Side-chain changes in a minibinder against ribosomal protein uL23

The target was uL23, a protein of the large ribosomal subunit. Its site combined a strand and loops near the N terminus with helical surfaces and the C-terminal tail, offering both hydrophobic side chains and exposed backbone.

Target sequence: MSSHRVILSPRSKERALYMLDDNKLEFYVSRISTKADIRKAVQELFQVEALKVNTRITKEGKLAIVRLTPDHSAEDLSNRLGIL

Starting binder, 64 residues: MSEEEKIEAIQEKMSLKELFELFKAHIKLQKKKKKGGSEAVKKALATIKDPLIREAMYYIFFEN

The two are predicted to dock like this:
């Protein structure tokens, strides 16, 4: 599977401010993607390094919570994406 | 066609650079819709220079 269609959209339904304090961002991801797929896609698309990826299935889709390494700021990426 | 299926179809044809721009545009327009409804979205669409991104955003927001 190519990196395309792994990250579907940043999650913006709720304010994502709670996640930024922990250097985390949330994304809706392809249902068939793995944590490794998601890590690779996030790093390629956003030019960041991911420390940890967690996923869960919801009624709205598969969510990934991506914690960035300390060398990268989820707040800065959120600003670049316009989440805030 | 679900929003996820529409997004997947759009992304299949895009470069990584275009995907980043797609995400930025998508968030921007969701915020505009939340604050000013469809009128604000239409206005913001006009500011998108890349026709691929502009057409994708129109598809997402107005083709339902």
């Amino acid at each position: 599977m190519s990196s395309h269609r792994v990250i579907l959209s940043p999650r913006s339904k709720e304010r994502a401010l709670y996640m930024l304090d922990d250097n985390k961002l949330e994304f809706y991801v392809s249902r068939i993607s793995t944590k490794a797929d998601i890590r690779k896609a996030v790093q390629e698309l956003f030019q960041v390094e991911a420390l940890k990826v967690n996923t869960r299935i919801t009624k709205e889709g598969k969510l990934a919570i991506v914690r960035l390494t300390p060398d990268h700021s989820a707040e800065d990426l959120s600003n670049r994406l316009g989440i805030l | 066609m679900s929003e996820e299926e529409k997004i997947e179809a759009i992304q299949e044809k895009m470069s990584l650079k275009e995907l980043f721009e797609l995400f930025k545009a998508h968030i921007k327009l969701q915020k505009k819709k939340k604050k000013g409804g469809s009128e604000a979205v239409k206005k913001a669409l006009a500011t998108i220079k890349d026709p691929l991104i502009r057409e994708a955003m129109y598809y997402i927001f107005f083709e339902n």

The binder's first helix lay along target H4, R5, I7 and L8, while its second covered a largely nonpolar patch including target P10, L45, F46, L81 and I83. Each candidate was made from the best design so far and compared with it. All structures and effects on binding described here came from computation rather than experiment.

1. The first candidate changed E to M at position 12 and Q to Y at position 30. Binder E12 had only grazed target H4 and R5, and binder Q30 had no steady contact. The pair was flagged as probably binding more loosely than the starting design and was dropped. No reliable pose emerged. Losing a negative charge near target R5 may have mattered, although the two changes were not separated.

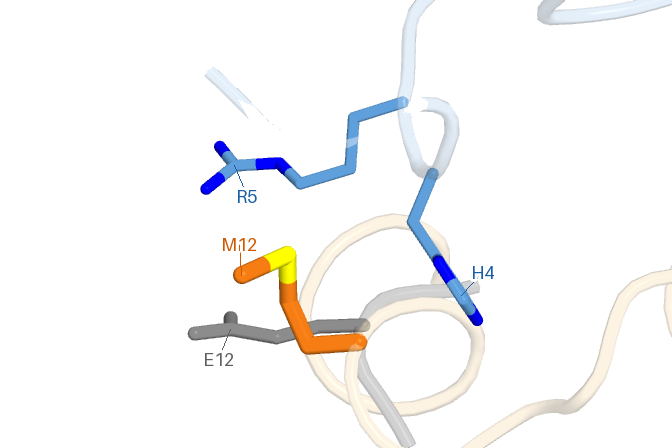
E to M at position 12 near target H4 and R5, overlaid on the earlier pose, with the old side chain gray, the new one orange and target residues blue. Only one of the repeated predictions is pictured each time, with dashes for its possible hydrogen bonds; some don't hold up in repeat predictions, and the text doesn't count them.

2. The same lightly engaged glutamate in the first helix was changed alone, E to Y at position 12. The binder with this change was expected to bind less avidly than the starting design, and it could not be placed confidently. This suggested that a carboxylate near target R5 was worth more than a larger neutral side chain.

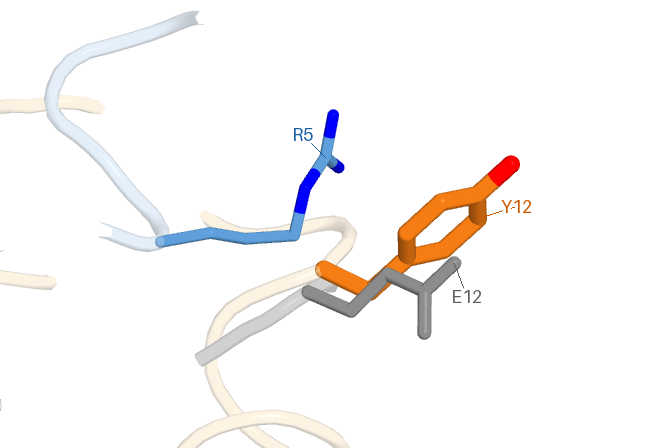
E to Y at position 12, beside target R5.

3. Two first-helix residues that rested against target L8 were changed, E to R at position 4 and E to Q at position 8. The predicted outcome was a loss of affinity. The pose was uncertain, but a more positive helix may have been a poor match for a surface bearing target R5 and R31.

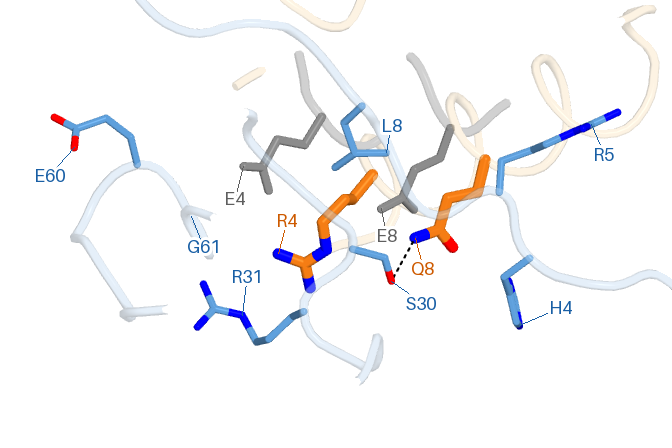
E to R at position 4 and E to Q at position 8, with target R5, L8, S30 and R31.

4. In the second helix, K to V at position 24 accompanied H to N at position 26. Binder K24 had leaned on target L81, and binder H26 had brushed target S9. The variant was expected to bind less tightly, so the starting design remained the best. No dependable pose was obtained. Valine and asparagine are both poor helix formers, and either could have unsettled this segment.

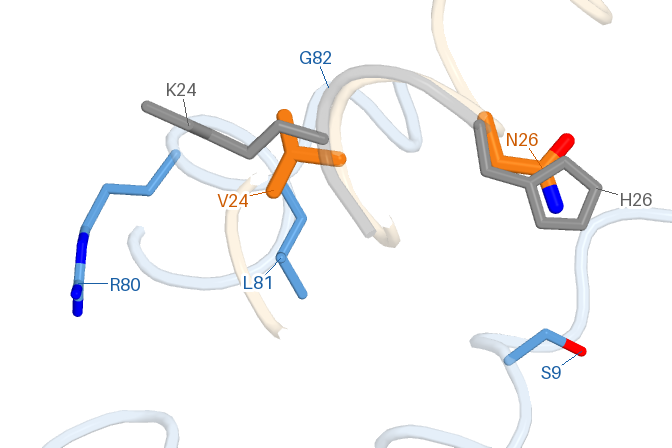
K to V at position 24 and H to N at position 26, overlaid on the earlier pose near target S9, R80 and L81.

5. This candidate combined E to L at position 8, D to N at position 50 and I to K at position 60. Only binder E8 had made a steady contact, with target L8. The set was flagged as probably binding far more tightly and was carried forward. The new leucine lay against target R5 and L8, binder K60 in the fourth helix hydrogen-bonded to the backbone of target L8, and binder N50 stayed off the interface. Binder E4 and Q11 gained bonds to the backbone of target R31 and H4, respectively, and binder E12 settled against target R5, while binder I27 and K31 lost some contacts at the target's C-terminal end. Nonpolar packing and the new lysine bond were both plausible contributors.

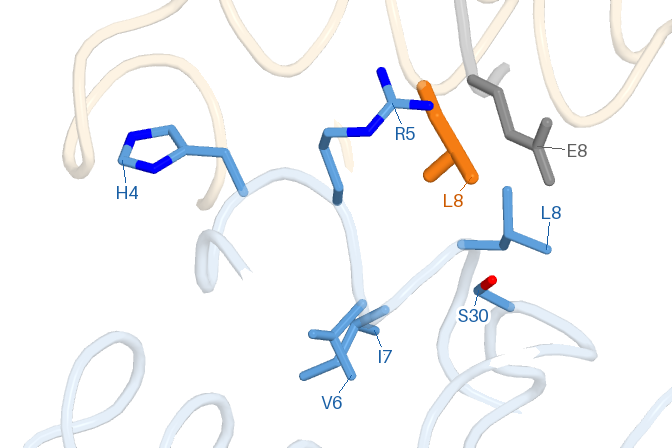
E to L at position 8, among target H4, R5, L8 and S30.

6. The changes were I to F at position 7, E to D at position 12 and Q to V at position 30. Binder I7 had touched target L8, binder E12 had formed a salt bridge with target R5, and binder Q30 had skimmed target S12. This binder was expected to bind far less avidly than the best design so far. It lacked a trustworthy pose. Phenylalanine may have crowded the strand, or the shorter aspartate may have reached the arginine poorly.

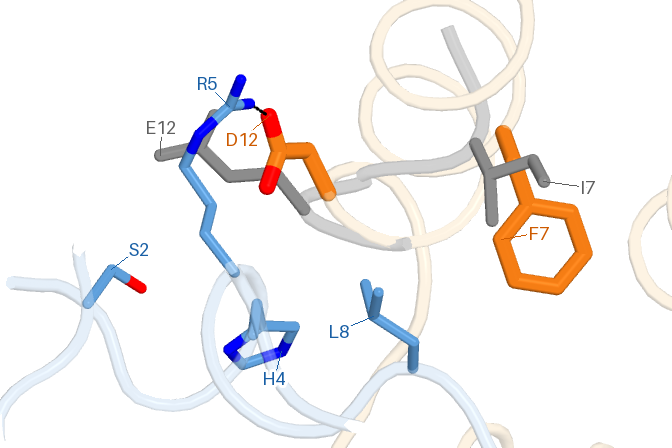
E to D at position 12 and I to F at position 7, with target S2, H4, R5 and L8.

7. L to P at position 19 was paired with F to Y at position 20. Binder L19 had contacted target H4 and L45, and binder F20 had nestled among target F46, R80 and L81. A large loss of affinity was predicted, with no reliable pose. Proline lacks the backbone NH needed within a helix and was a likely cause, although the tyrosine hydroxyl could also have been costly to bury.

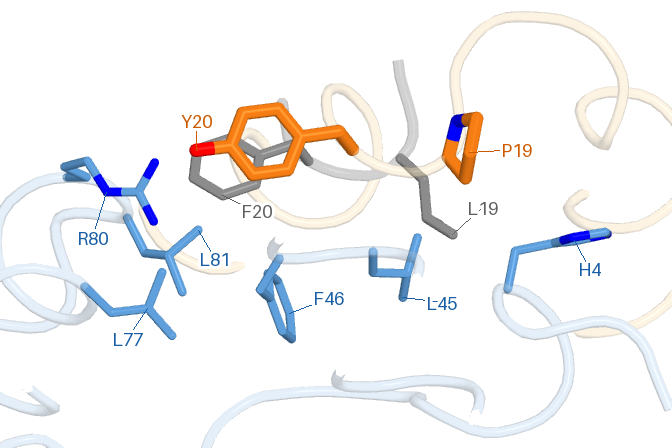
F to Y at position 20 and L to P at position 19, with target H4, L45, F46 and L81.

8. The single change E to K at position 3 replaced a first-helix residue with no steady target contact. The variant was expected to bind more tightly and became the best design so far. The lysine made no steady contact either, so the contacts did not explain the gain.

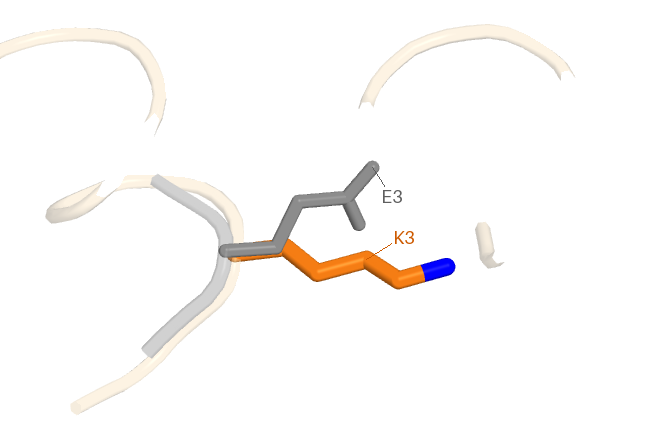
E to K at position 3, with no target residue close enough to draw.

9. This candidate carried L to T at position 19, H to N at position 26 and I to M at position 27. The leucine had touched target H4 and L45, the histidine target S9, and the isoleucine target P10 and I83. The set was flagged as probably binding far more loosely. Binder T19 lost target H4, binder N26 only grazed the strand, and binder K60 lost its hydrogen bond, although binder M27 added target G82. Thinner packing by the two smaller residues may have outweighed that addition.

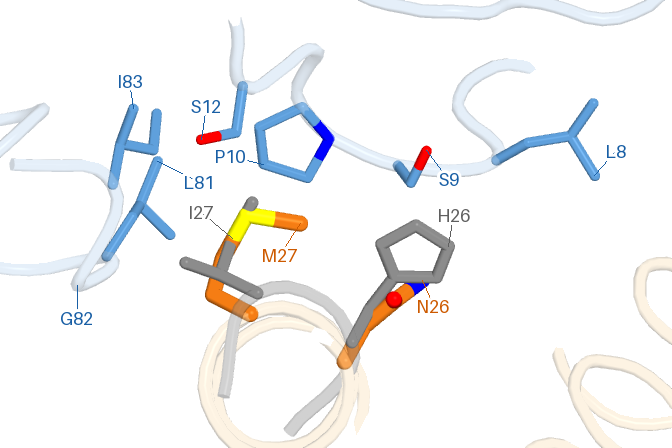
I to M at position 27 and H to N at position 26, with target S9, P10, G82 and I83.

10. L to S at position 16 came with L to S at position 19. Both leucines had lain against target H4, and the latter also against target L45. The binder with both serines was expected to bind far less avidly. Its placement was uncertain, but small polar side chains would presumably have left this surface poorly covered.

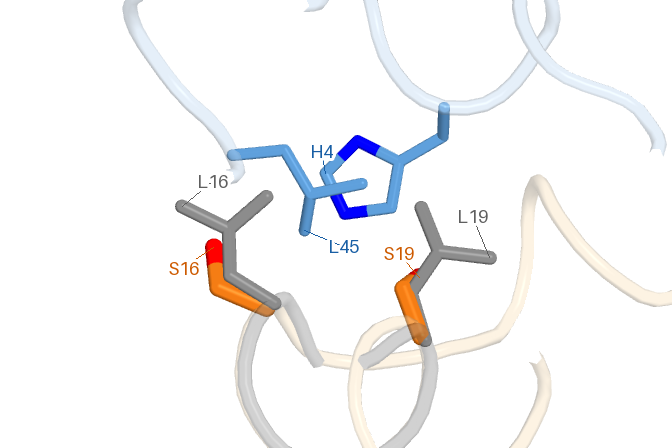
L to S at positions 16 and 19, overlaid on the earlier pose beside target H4 and L45.

11. The changes were L to K at position 8, L to M at position 19 and F to Y at position 23. Binder L8 had touched target R5, L8 and S30, and binder L19 target H4 and L45. Binder F23 had spanned target I7 through P10, L45 and F46. The prediction was a large loss of affinity, without a dependable pose. A positive charge beside target R5 and a hydroxyl in the nonpolar center were both possible causes.

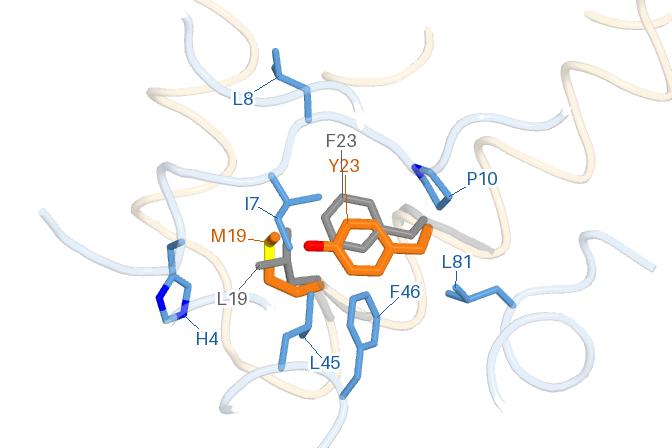
F to Y at position 23 and L to M at position 19, overlaid on the earlier pose with target H4, I7, P10, L45 and F46.

12. E to Y at position 4 was combined with L to A at position 19 and K to Y at position 24. Binder E4 had touched target L8 and S30 and hydrogen-bonded to the backbone of target R31. The leucine had met target H4 and L45, and the lysine target L81. The variant was expected to bind far less tightly. No pose was convincing, though losing the glutamate's bond or the leucine's bulk could have accounted for the result.

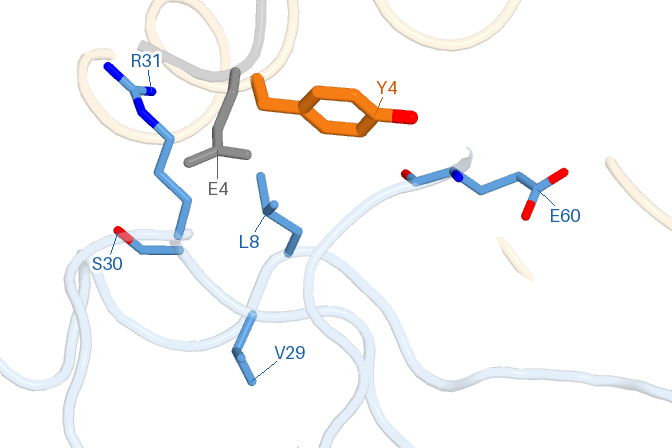
E to Y at position 4, overlaid on the earlier pose near target L8, S30 and R31.

13. E to W at position 4 and F to N at position 20 replaced the glutamate bonded to target R31 and the ring among target F46, R80 and L81. The pair was flagged as probably binding far more loosely. Binder W4 kept only target L8, binder N20 scarcely reached target L45 and F46, and binder L16 lost target H4. Contacts on both helices had thinned, and either loss could have been responsible.

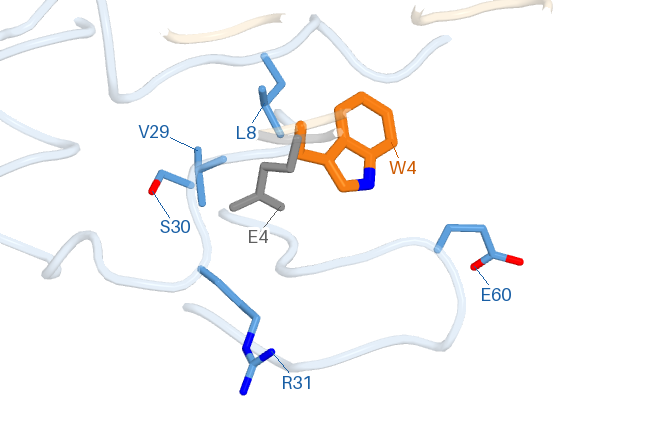
E to W at position 4, with target L8, V29, S30 and R31.

14. The ring against target F46, R80 and L81 was then changed alone, F to K at position 20. This binder was expected to bind less avidly. The lysine hydrogen-bonded to the backbone of target L45, but the ring's contacts disappeared and binder L16 again lost target H4. One polar bond apparently could not replace aromatic packing.

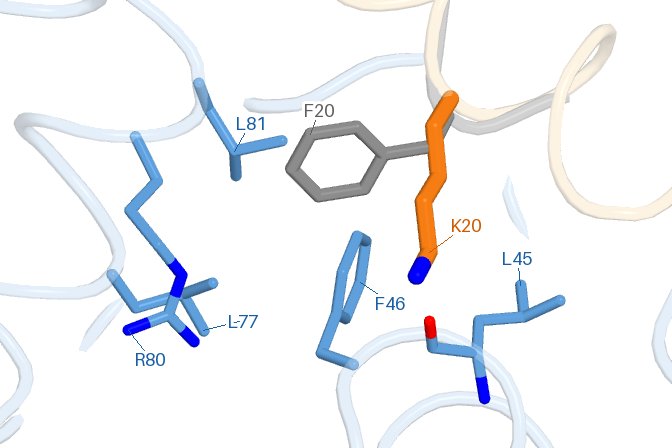
F to K at position 20, among target L45, F46, L77, R80 and L81.

15. L to D at position 8 accompanied F to M at position 20. The leucine had covered target R5, L8 and S30, and the phenylalanine target F46, R80 and L81. The predicted outcome was a large loss of affinity, and the pose was unresolved. Aspartate is short, charged and unfavorable in helices, while methionine lacks a flat ring, so either could have weakened packing.

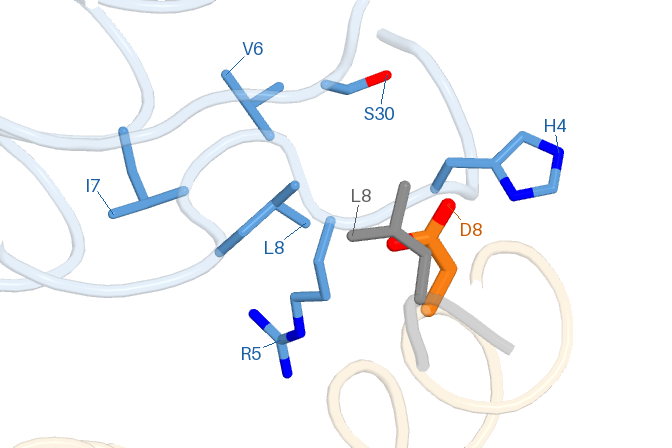
L to D at position 8, with target H4, R5, L8 and S30.

16. L to F at position 29 and K to A at position 32 altered two second-helix residues with no steady target contact. The variant was expected to bind more tightly, and both changes were kept. Neither new residue engaged the target. An effect on the binder's own fold was conceivable, but the contacts offered no explanation.

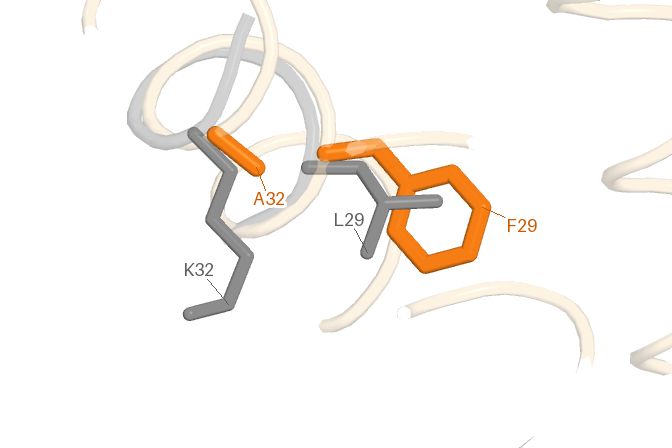
L to F at position 29 and K to A at position 32, with no target residue near enough to draw.

17. M to Y at position 14 changed a loop residue whose backbone hydrogen-bonded to target H4. The candidate was flagged as probably binding far more loosely. That bond persisted, leaving the result unexplained by contacts. The rigid ring may have fitted poorly in the turn between the first two helices.

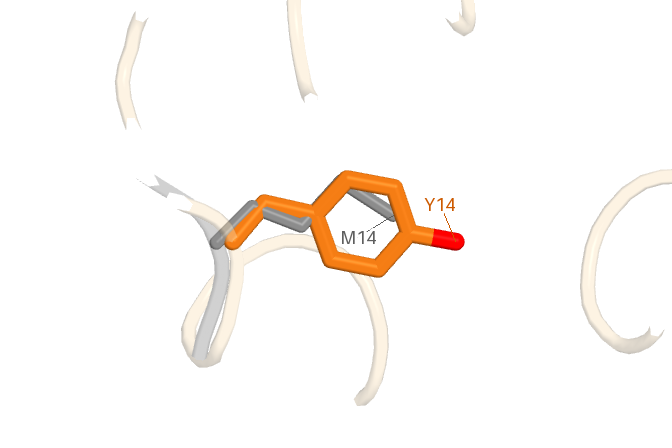
M to Y at position 14, with no target residue within drawing range.

18. L to E at position 8, N to D at position 50 and K to I at position 60 restored three starting residues. The leucine had touched target R5, L8 and S30, the lysine had bonded to the backbone of target L8, and the asparagine had no steady contact. This binder was expected to bind far less avidly. Binder E8 formed a salt bridge with target R5 and a hydrogen bond to target S30, and binder F23 and H26 gained contacts, but binder positions 7, 8 and 60 all lost target L8. As in candidate 5, engaging that residue appeared valuable, seemingly more so than the new polar bonds.

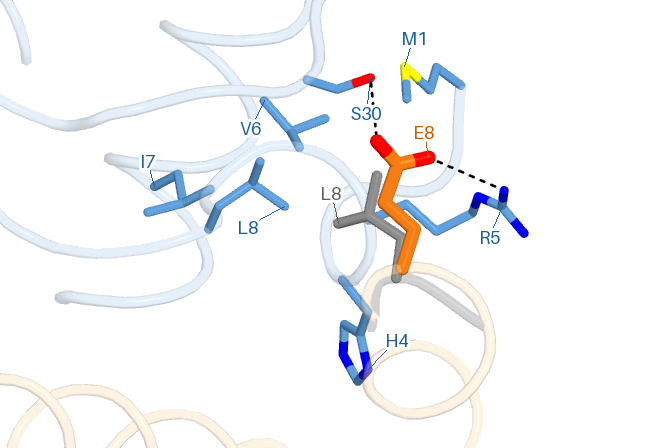
L to E at position 8, with target H4, R5, L8 and S30.

19. I to L at position 27 exchanged a residue touching target P10, S12 and I83 for its isomer. A loss of affinity was predicted. Leucine kept those partners and added target L81, so the contacts did not account for the loss. Isoleucine's branching may have matched this surface better.

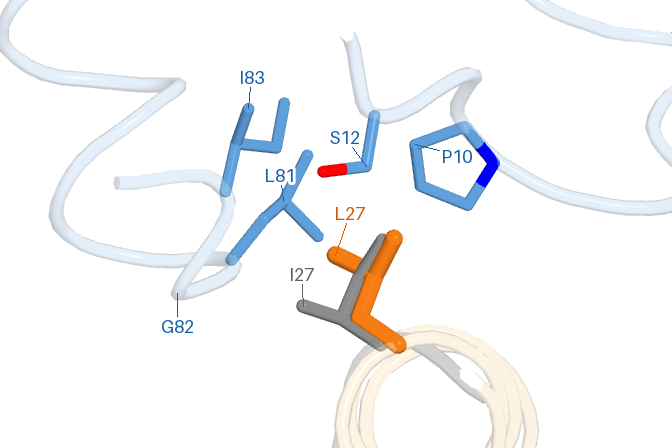
I to L at position 27, with target P10, S12, L81, G82 and I83.

The best design overall was candidate 16, which had a confidently modelled interface and was predicted to bind far more tightly than the start. It carried E to K at position 3, E to L at position 8, L to F at position 29, K to A at position 32, D to N at position 50 and I to K at position 60.

Final sequence: MSKEEKILAIQEKMSLKELFELFKAHIKFQKAKKKGGSEAVKKALATIKNPLIREAMYYKFFEN

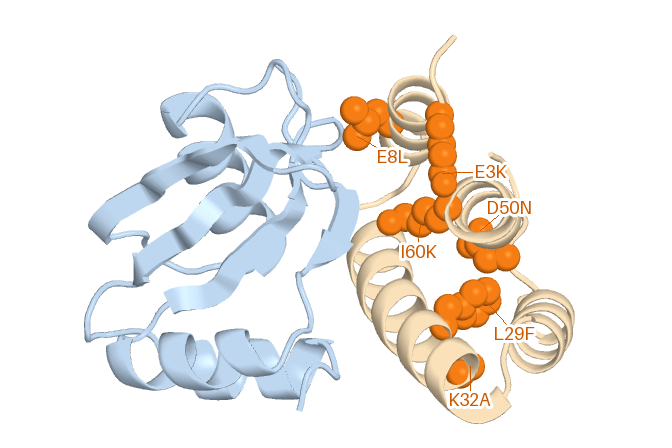
The final complex, with the target pale blue, the binder pale orange and side chains that differ from the start as orange spheres.

The predictions favored a hydrophobic face on the binder's second helix: leucines at positions 16 and 19 against target H4 and L45, phenylalanines at 20 and 23 around target F46, and isoleucine at 27 against target P10 and I83. Single changes supported the choices at positions 20 and 27, whereas the others were altered only in combinations.

Along the target's N-terminal segment, they favored aliphatic residues at binder positions 7 and 8 covering target L8, and glutamate at 12 facing target R5. Binder E4, Q11, K31 and K60 supplied hydrogen bonds to exposed target backbone, although the benefit of binder L8, N50 and K60 was seen only as a set. Away from the interface, binder K3 and the pairing of binder F29 with A32 were also preferred.

The predictions argued against small, polar or helix-breaking residues on the hydrophobic face, charge at binder position 8, replacing the glutamates at 4 and 12, and tyrosine at 14. They favored keeping close nonpolar packing over trading it for an extra hydrogen bond or salt bridge.